Nanobody substitutions against a Pseudomonas DUF922 protein

The target is a DUF922 domain-containing protein from Pseudomonas.

Target sequence: MIHRNMTKSLLAGFLSMYPLLSTDLALGAEDAGRVLKPGETLVDQVRVRPNIVLTVKQTYATYPVLGQTWQEILSSLQQTPLHVHGSKAYGETQWSWDGDYQLSNADGNCSLAGYNLTLDLTMTIPELRTAGLSEGELAFWRDYANGIASHEQVHAKDAMNAAVAWLEQIATLGAYTNCQGLTDAFNGIQAQSLEALRQRAAYVDAHSLGFPSELLQQTTLDTVISSRPE

Starting nanobody, numbered sequentially along the chain: QVQLQESGGGLVQAGGSLRLSCAASGSTSGNYAEGWYRQAPGKEREFVATIRSTRSTWYADSVKGRFTISRDNAKNTVYLQMNSLKPEDTAVYYCAVFVFFYGLGHPLEIYWGQGTQVTVSS

This is the structural model for those sequences.
């Protein structure tokens, strides 16, 4: 059973391949009035079963892009600190998950007594720091940065969906005659789920999913352009 | 790659009007915006106007109410209608296209035209 939160809009369009309920987890940065600032962490919980809980931590990070002319700004952007699969990248979603599980071993049976999974997500996008651009030029920069963020949000949503799907599978584990058998089944499901997520992430990058064909409306990234450097 | 060709510059009396055109050739398969910049002798290039693919427009304060940027998608051409011209509008006017392409890690690119001279006599 997946706990819904009040924010649904971020995942509604992507669920043909994933459970619909996971869309409620990704509604942080685009919900009305909720704008993540650099360094902020949004924490949500989903209770898949009474004893199986997912905690999702989403952090928004930036790296600086400096310059007063477009030539300087483009040169700074080319120096991006981000690399994905050995290639330069201008946005990144890092994720990791780590769980703490408890086993019950009684009367010749081993079963999962509880599991707490934490999914850590960090989206990193460029932050323009300039005094040299007009408001019209800044509006174009916002469109560019929002396109990057929209693409990275696909990775974040996929990671959240994969975590929920994996926990639903873990929840179907019954009792085993020894804990090694349970642990082997648990690890097997986890390995398959992580590989599927890796393959999905490669597909998203290869097909540029989440980059809009039109300029984005200004959303959660109003803060990606800091005050003028003076 | 995008190639830009400007036209419509010339000599005009103060208070007069000109319409600049910028025809683009090549592919713009990414998200883009188009703009006009100008450079007077001895000065740095400055922003005049931009139009985004969504048709939103922005103007430098010095030209608001006098200049209008517009786009004809069928001709792949952007225009700058310049009314109530002043001697301080005298400059070489440059068309620009700002592009980012679909794909992981594609950088922001800017393409410039070669410029067209506008001279406003007092």
């Amino acid at each position: 059973m997946i706990h819904r939160n009040m924010t649904k809009s971020l995942l509604a369009g992507f669920l043909s391949m994933y459970p619909l309920l996971s869309t409620d987890l990704a509604l942080g940065a685009e919900d009305a009035g909720r704008v993540l600032k650099p360094g902020e962490t949004l924490v949500d919980q989903v209770r898949v079963r009474p004893n199986i809980v997912l905690t999702v931590k989403q952090t928004y990070a930036t790296y600086p892009v400096l310059g007063q002319t477009w030539q300087e700004i483009l040169s700074s952007l080319q120096q991006t600190p981000l690399h994905v699969h050995g290639s330069k990248a201008y946005g990144e979603t890092q994720w990791s998950w780590d769980g703490d599980y408890q086993l019950s071993n009684a009367d010749g049976n081993c079963s999962l007594a509880g599991y707490n999974l934490t999914l850590d997500l960090t989206m990193t996008i460029p932050e323009l720091r300039t005094a040299g651009l007009s408001e019209g030029e800044l509006a174009f920069w916002r469109d560019y940065a929002n396109g990057i963020a929209s693409h990275e949000q696909v990775h974040a949503k996929d990671a959240m969906n994969a975590a929920v799907a994996w926990l639903e599978q873990i929840a179907t584990l019954g009792a085993y005659t020894n804990c090694q058998g349970l642990t082997d089944a648990f690890n097997g499901i986890q390995a398959q789920s992580l590989e599927a997520l890796r393959q999905r992430a490669a597909y998203v990058d290869a097909h540029s999913l989440g980059f809009p064909s039109e300029l984005l409306q200004q959303t959660t990234l109003d803060t990606v352009i800091s005050s003028r450097p003076e | 790659q995008v190639q830009l060709q400007e036209s419509g510059g010339g000599l005009v009396q103060a208070g007069g009007s000109l319409r600049l055109s910028c025809a683009a050739s090549g592919s713009t398969s990414g998200n883009y915006a188009e703009g006009w910049y100008r450079q007077a002798p001895g000065k740095e290039r400055e922003f005049v106007a931009t139009i985004r693919s969504t048709r939103s427009t922005w103007y430098a304060d010095s030209v608001k109410g006098r200049f209008t940027i517009s786009r004809d998608n069928a001709k792949n051409t952007v225009y700058l209608q310049m009314n109530s011209l002043k001697p301080e509008d005298t400059a070489v006017y440059y068309c620009a296209v700002f592009v980012f392409f679909y794909g992981l890690g594609h950088p922001l690119e800017i393409y410039w035209g070669q410029g067209t001279q506008v001279t406003v006599s007092s």

All structures and binding effects here are computed, and none has been tested experimentally.

1. Phe98Lys + Pro107Val + Leu108Val alters the nanobody's third binding loop, CDR3. In the starting design, the first parent, Phe98 touches target Trp70 and Phe140, Pro107 meets target Tyr90, and Leu108 nestles among target Leu74, Phe140, Trp141 and Tyr144. Predicted affinity stands far below the parent's. No reliable binding arrangement emerges. A charged lysine probably suits this hydrophobic patch poorly, though the valines may also contribute.

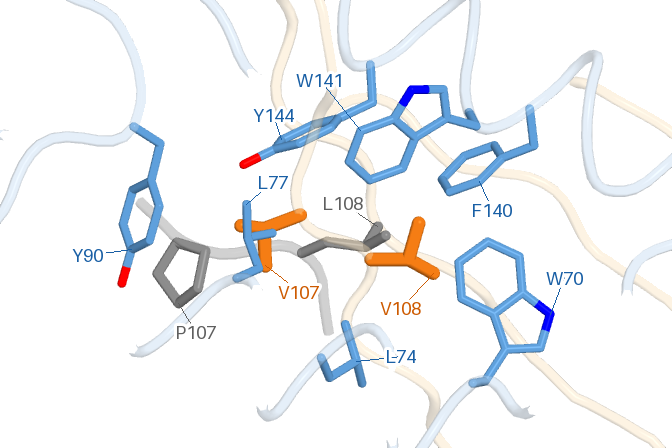
Leu108Val and Pro107Val overlaid on the parent's pose near target Tyr90 and Phe140, with old side chains gray, new ones orange and target residues blue. Here and below, any dashes link polar atoms that lie close in one sampled model; the text goes by what most predictions agree on, which may be fewer bonds.

2. Ala33Lys + Phe98Tyr + Pro107His revisits two of those positions and replaces Ala33 in CDR1, which rests against target Phe140. The combination makes for a much worse predicted binder. The nanobody cannot be placed confidently, perhaps because all three substitutions bring larger, more polar groups against aromatic surfaces.

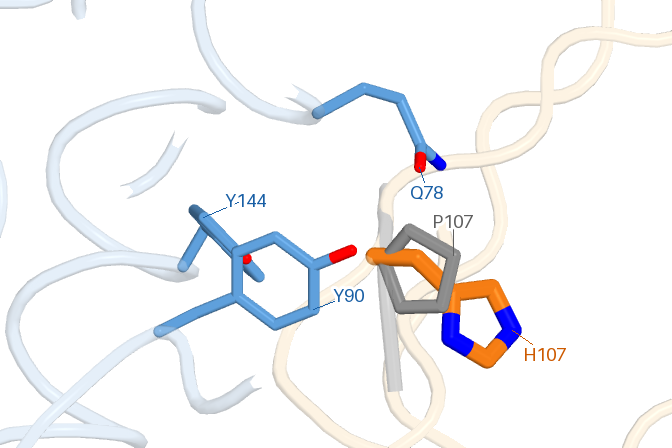
Pro107His overlaid on the parent's pose beside target Gln78, Tyr90 and Tyr144.

3. Ile110Trp enlarges a CDR3 residue lying against target Trp70 and Leu74. This variant is predicted to bind far worse. The single substitution is enough to leave the complex uncertain. Both side chains are hydrophobic, so tryptophan's bulk is the likely problem.

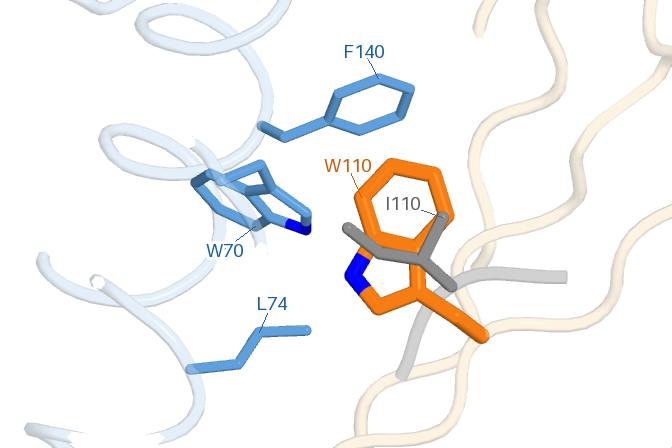
Ile110Trp beside target Trp70, Leu74 and Phe140.

4. Thr50Tyr + Thr54Ile + Gly103Tyr spans CDR2 and CDR3. Binder Thr50 touches target Gly136, Thr54 has no steady partner, and the Gly103 backbone hydrogen-bonds to target Ser208. Modeled binding is on par with that of the parent, which is retained. Tyr50 adds contact with target Phe140, Ile54 stays free, and Tyr103 only grazes target Ser208. A gain and a loss may cancel.

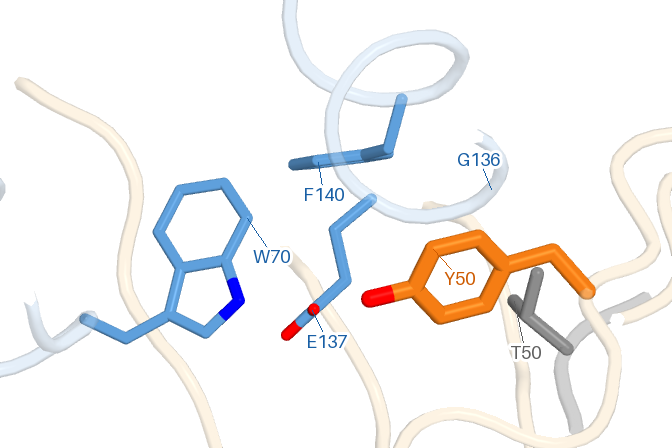
Thr50Tyr near target Gly136, Glu137 and Phe140.

5. Tyr32Met + Pro107Glu replaces a CDR1 tyrosine that brushes target Leu215 and the proline against target Tyr90. Predicted affinity rises above the parent's, and this variant becomes the parent. Met32 has no steady contact and Glu107 still leans on target Tyr90, so these contacts do not explain the gain.

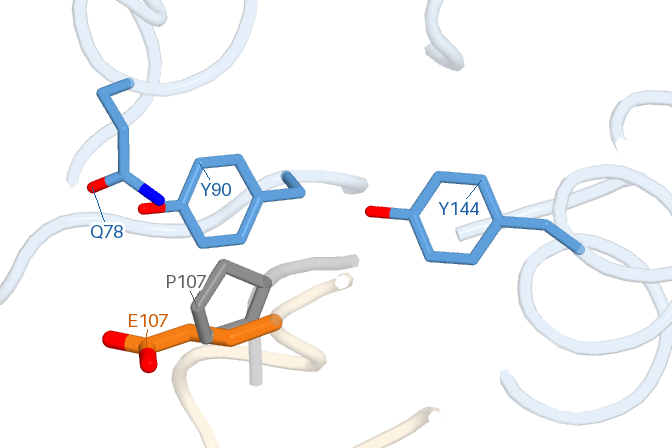
Pro107Glu beside target Gln78, Tyr90 and Tyr144.

6. Arg52Gly + Phe100Met changes a CDR2 arginine that touches target Ala139 and forms a salt bridge with Asp143, and a CDR3 ring against target Phe140, Asp143 and Tyr144. The pair makes for a worse predicted binder. Gly52 loses contact, and Met100 keeps only target Tyr144. Both the missing charge pair and the reduced packing could matter.

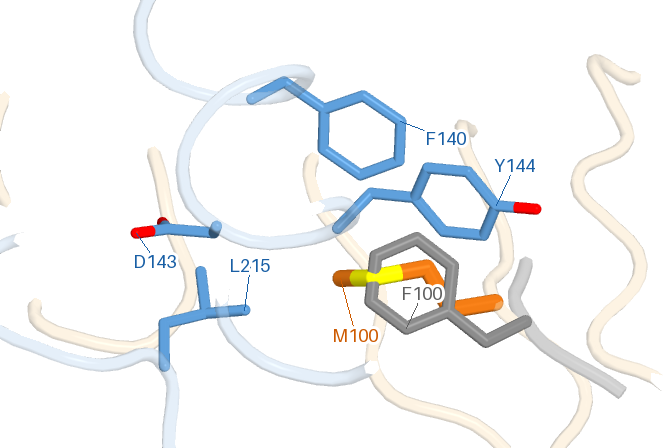
Phe100Met near target Phe140, Asp143 and Tyr144.

7. Gly103Asn + Leu108Trp alters the glycine bonded to target Ser208 and the leucine among target Leu74, Phe140, Trp141 and Tyr144. The variant is expected to bind much worse. It has no dependable modeled position, plausibly because tryptophan overfills the leucine's pocket, although Asn103 may share responsibility.

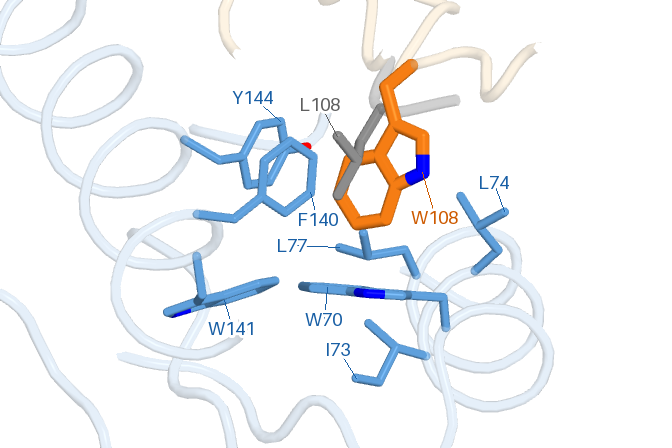
Leu108Trp among target Leu74, Phe140, Trp141 and Tyr144.

8. Ser53Asn + Leu108Tyr changes the same pocket leucine and a CDR2 serine with no steady contact. Computed binding is far weaker than the parent's. Placement is again uncertain. Valine, tryptophan and tyrosine at binder position 108 all accompany large losses, suggesting that leucine's shape matters, though none is tested alone.

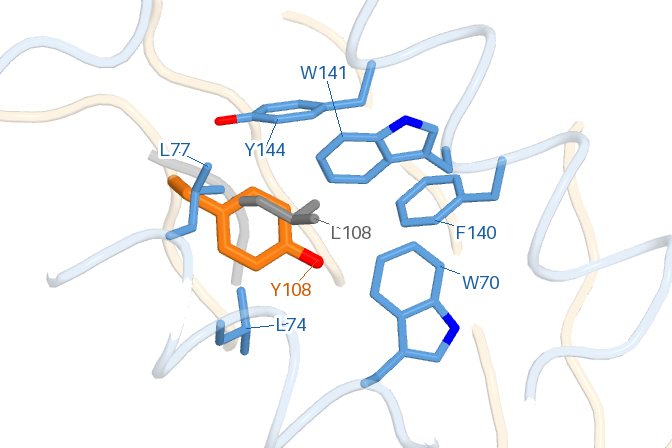
Leu108Tyr among target Leu74, Phe140, Trp141 and Tyr144.

9. Gly105Pro replaces a CDR3 glycine that just reaches target Tyr90. Predicted affinity stands far above the parent's, and the substitution is carried forward. Pro105 lies against target Lys88, Ala89 and Tyr90, and the nanobody shifts. Binder Met32 gains target Phe140 and Tyr144, Phe100 trades target Asp143 for Ser208, and binder Tyr102 and Leu108 lose target Phe211 and Trp141, respectively. Proline probably helps by adding a compact packing surface while restricting the loop's flexibility.

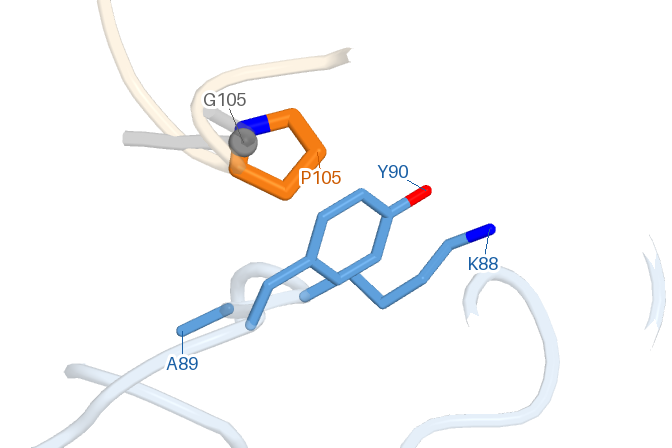
Gly105Pro beside target Lys88, Ala89 and Tyr90.

10. Gly30Asp + Leu104Pro + Pro105Phe replaces that proline, the neighboring leucine against target Val84 and Asp205, and a CDR1 glycine skimming target Leu216 and Gln217. Together they make for a far worse predicted binder. In a shifted complex, Asp30 has no steady partner, Pro104 makes only glancing contacts, and Phe105 meets target Ser87 instead. Binder Met32 loses its aromatic partners, although Phe100 and Tyr102 regain earlier contacts. Moving the proline may distort the loop.

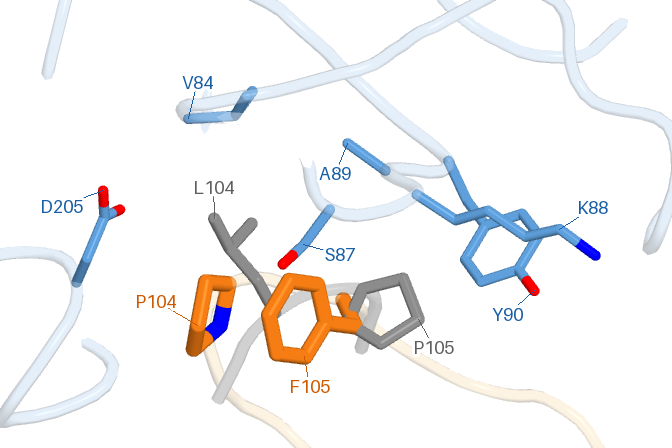
Pro105Phe and Leu104Pro near target Val84, Ser87, Tyr90 and Asp205.

11. Arg52Lys + Thr54Arg + Tyr102Glu changes the arginine paired with target Asp143, a threonine now brushing target Glu214, and a CDR3 tyrosine against target Ser208 and Leu216. The variant is predicted to bind about as well, and the parent stays. The nanobody shifts, with Lys52 preserving the salt bridge, Arg54 free, and Glu102 touching target His207. Either positive side chain seems acceptable at position 52.

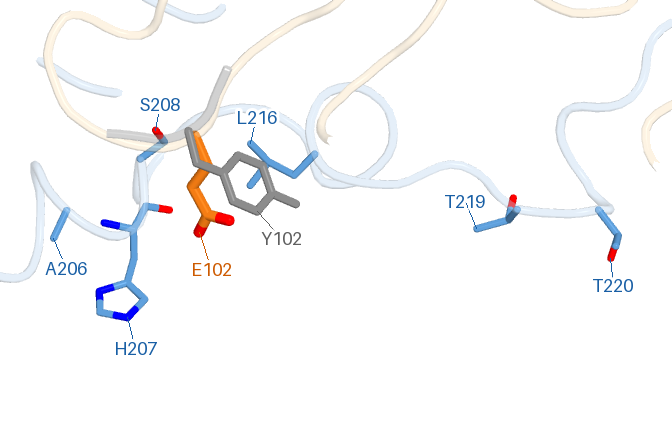
Tyr102Glu near target His207, Ser208 and Leu216.

12. Trp58Tyr shrinks a CDR2 ring resting on target Gly136. Modeled binding is weaker than the parent's. Tyr58 touches target Glu135 and Gly136 as the nanobody repositions. These contacts offer no clear reason for the loss.

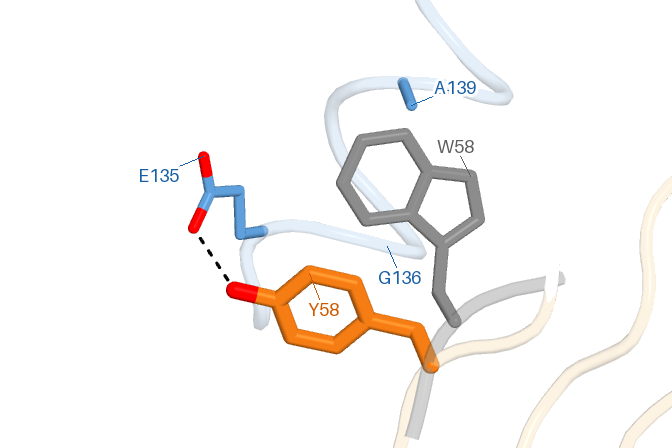
Trp58Tyr beside target Glu135, Gly136 and Ala139.

13. Arg52Thr + Tyr102Pro replaces the arginine bridging to target Asp143 and the tyrosine on target Ser208 and Leu216. Predicted affinity falls far below the parent's. No trustworthy arrangement is found. Threonine cannot form the salt bridge, a likely cost, and proline may add backbone strain.

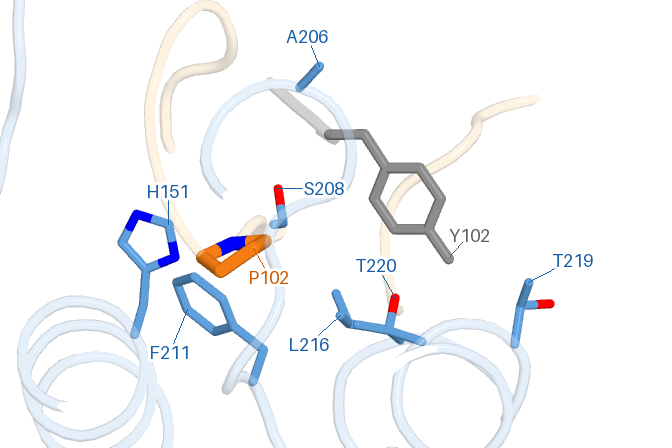
Tyr102Pro overlaid on the parent's pose near target Ser208, Phe211 and Leu216.

14. Trp58Tyr + Tyr102Pro + His106Gly changes the rings on target Gly136 and on target Ser208 and Leu216, plus a CDR3 histidine. That histidine hydrogen-bonds to target His151 and Ser208 and also touches target Asp205 and Phe211. The set makes for a worse predicted binder. In the shifted complex, Tyr58 spans target Glu135, Gly136 and Ala139, Pro102 meets target Ser208 and Phe211, and Gly106 keeps only a backbone hydrogen bond to target Tyr144. Binder Pro105 gains a backbone bond to target Tyr90, while Glu107 loses a hydrogen bond to target Gln78. Removing the histidine's network plausibly hurts, but its effect is not isolated.

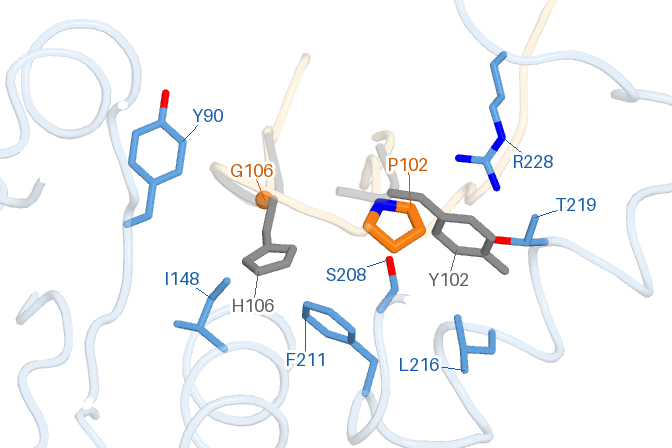
His106Gly and Tyr102Pro near target Ile148, Ser208 and Phe211.

15. Arg52Lys + Trp58Tyr + Tyr102Phe changes the binder's partners for target Asp143, for Gly136, and for Ser208 and Leu216, respectively. The variant is predicted to bind better and becomes the parent. Lys52 keeps the salt bridge, Tyr58 covers target Gly136 and Ala139, and Phe102 retains target Leu216. Binder Asn31, Met32 and Ser53 gain target Gln217, Phe211 and Leu216, respectively, while binder Thr50 and His106 lose some packing. Since Trp58Tyr alone is unfavorable, its companions apparently offset or alter its effect.

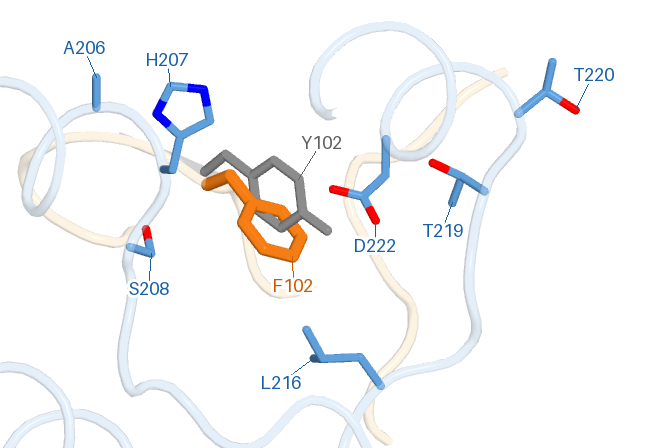
Tyr102Phe near target His207, Ser208 and Leu216.

The best design carries Tyr32Met + Arg52Lys + Trp58Tyr + Tyr102Phe + Gly105Pro + Pro107Glu. Its interface is confidently modeled, and it is predicted to bind far better than the start.

Final sequence: QVQLQESGGGLVQAGGSLRLSCAASGSTSGNMAEGWYRQAPGKEREFVATIKSTRSTYYADSVKGRFTISRDNAKNTVYLQMNSLKPEDTAVYYCAVFVFFFGLPHELEIYWGQGTQVTVSS

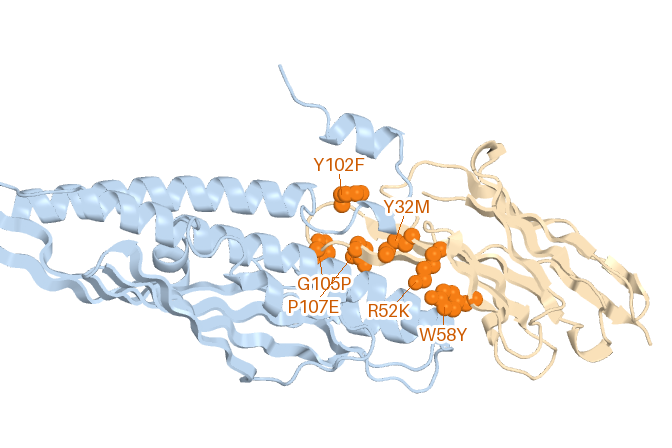
The final complex, with the target pale blue, the binder pale orange and side chains that differ from the start as orange spheres.

The predictions favor a closely fitted hydrophobic core, with binder Ala33, Phe98, Leu108 and Ile110 covering target Trp70, Leu74, Phe140 and Tyr144. Binder Met32, Phe100 and Phe102 extend this nonpolar surface toward target Phe211 and Leu216. The clearest single gain comes from proline at binder position 105, against target Lys88 through Tyr90.

Around that core, the favored design places a positive residue at 52 opposite target Asp143 and an aromatic ring at 58 over target Gly136. Hydrogen bonds link binder His106 to target His151 and Ser208, binder Glu107 to target Gln78 and Tyr90, and binder framework Tyr37 to target Trp70 and Glu137. The predictions argue against tryptophan at binder position 110. Less directly, because those substitutions come in combinations, they also discourage large rings at 108, lysine at 33 or 98, moving the proline from 105, and removing the charge at 52 or the histidine at 106.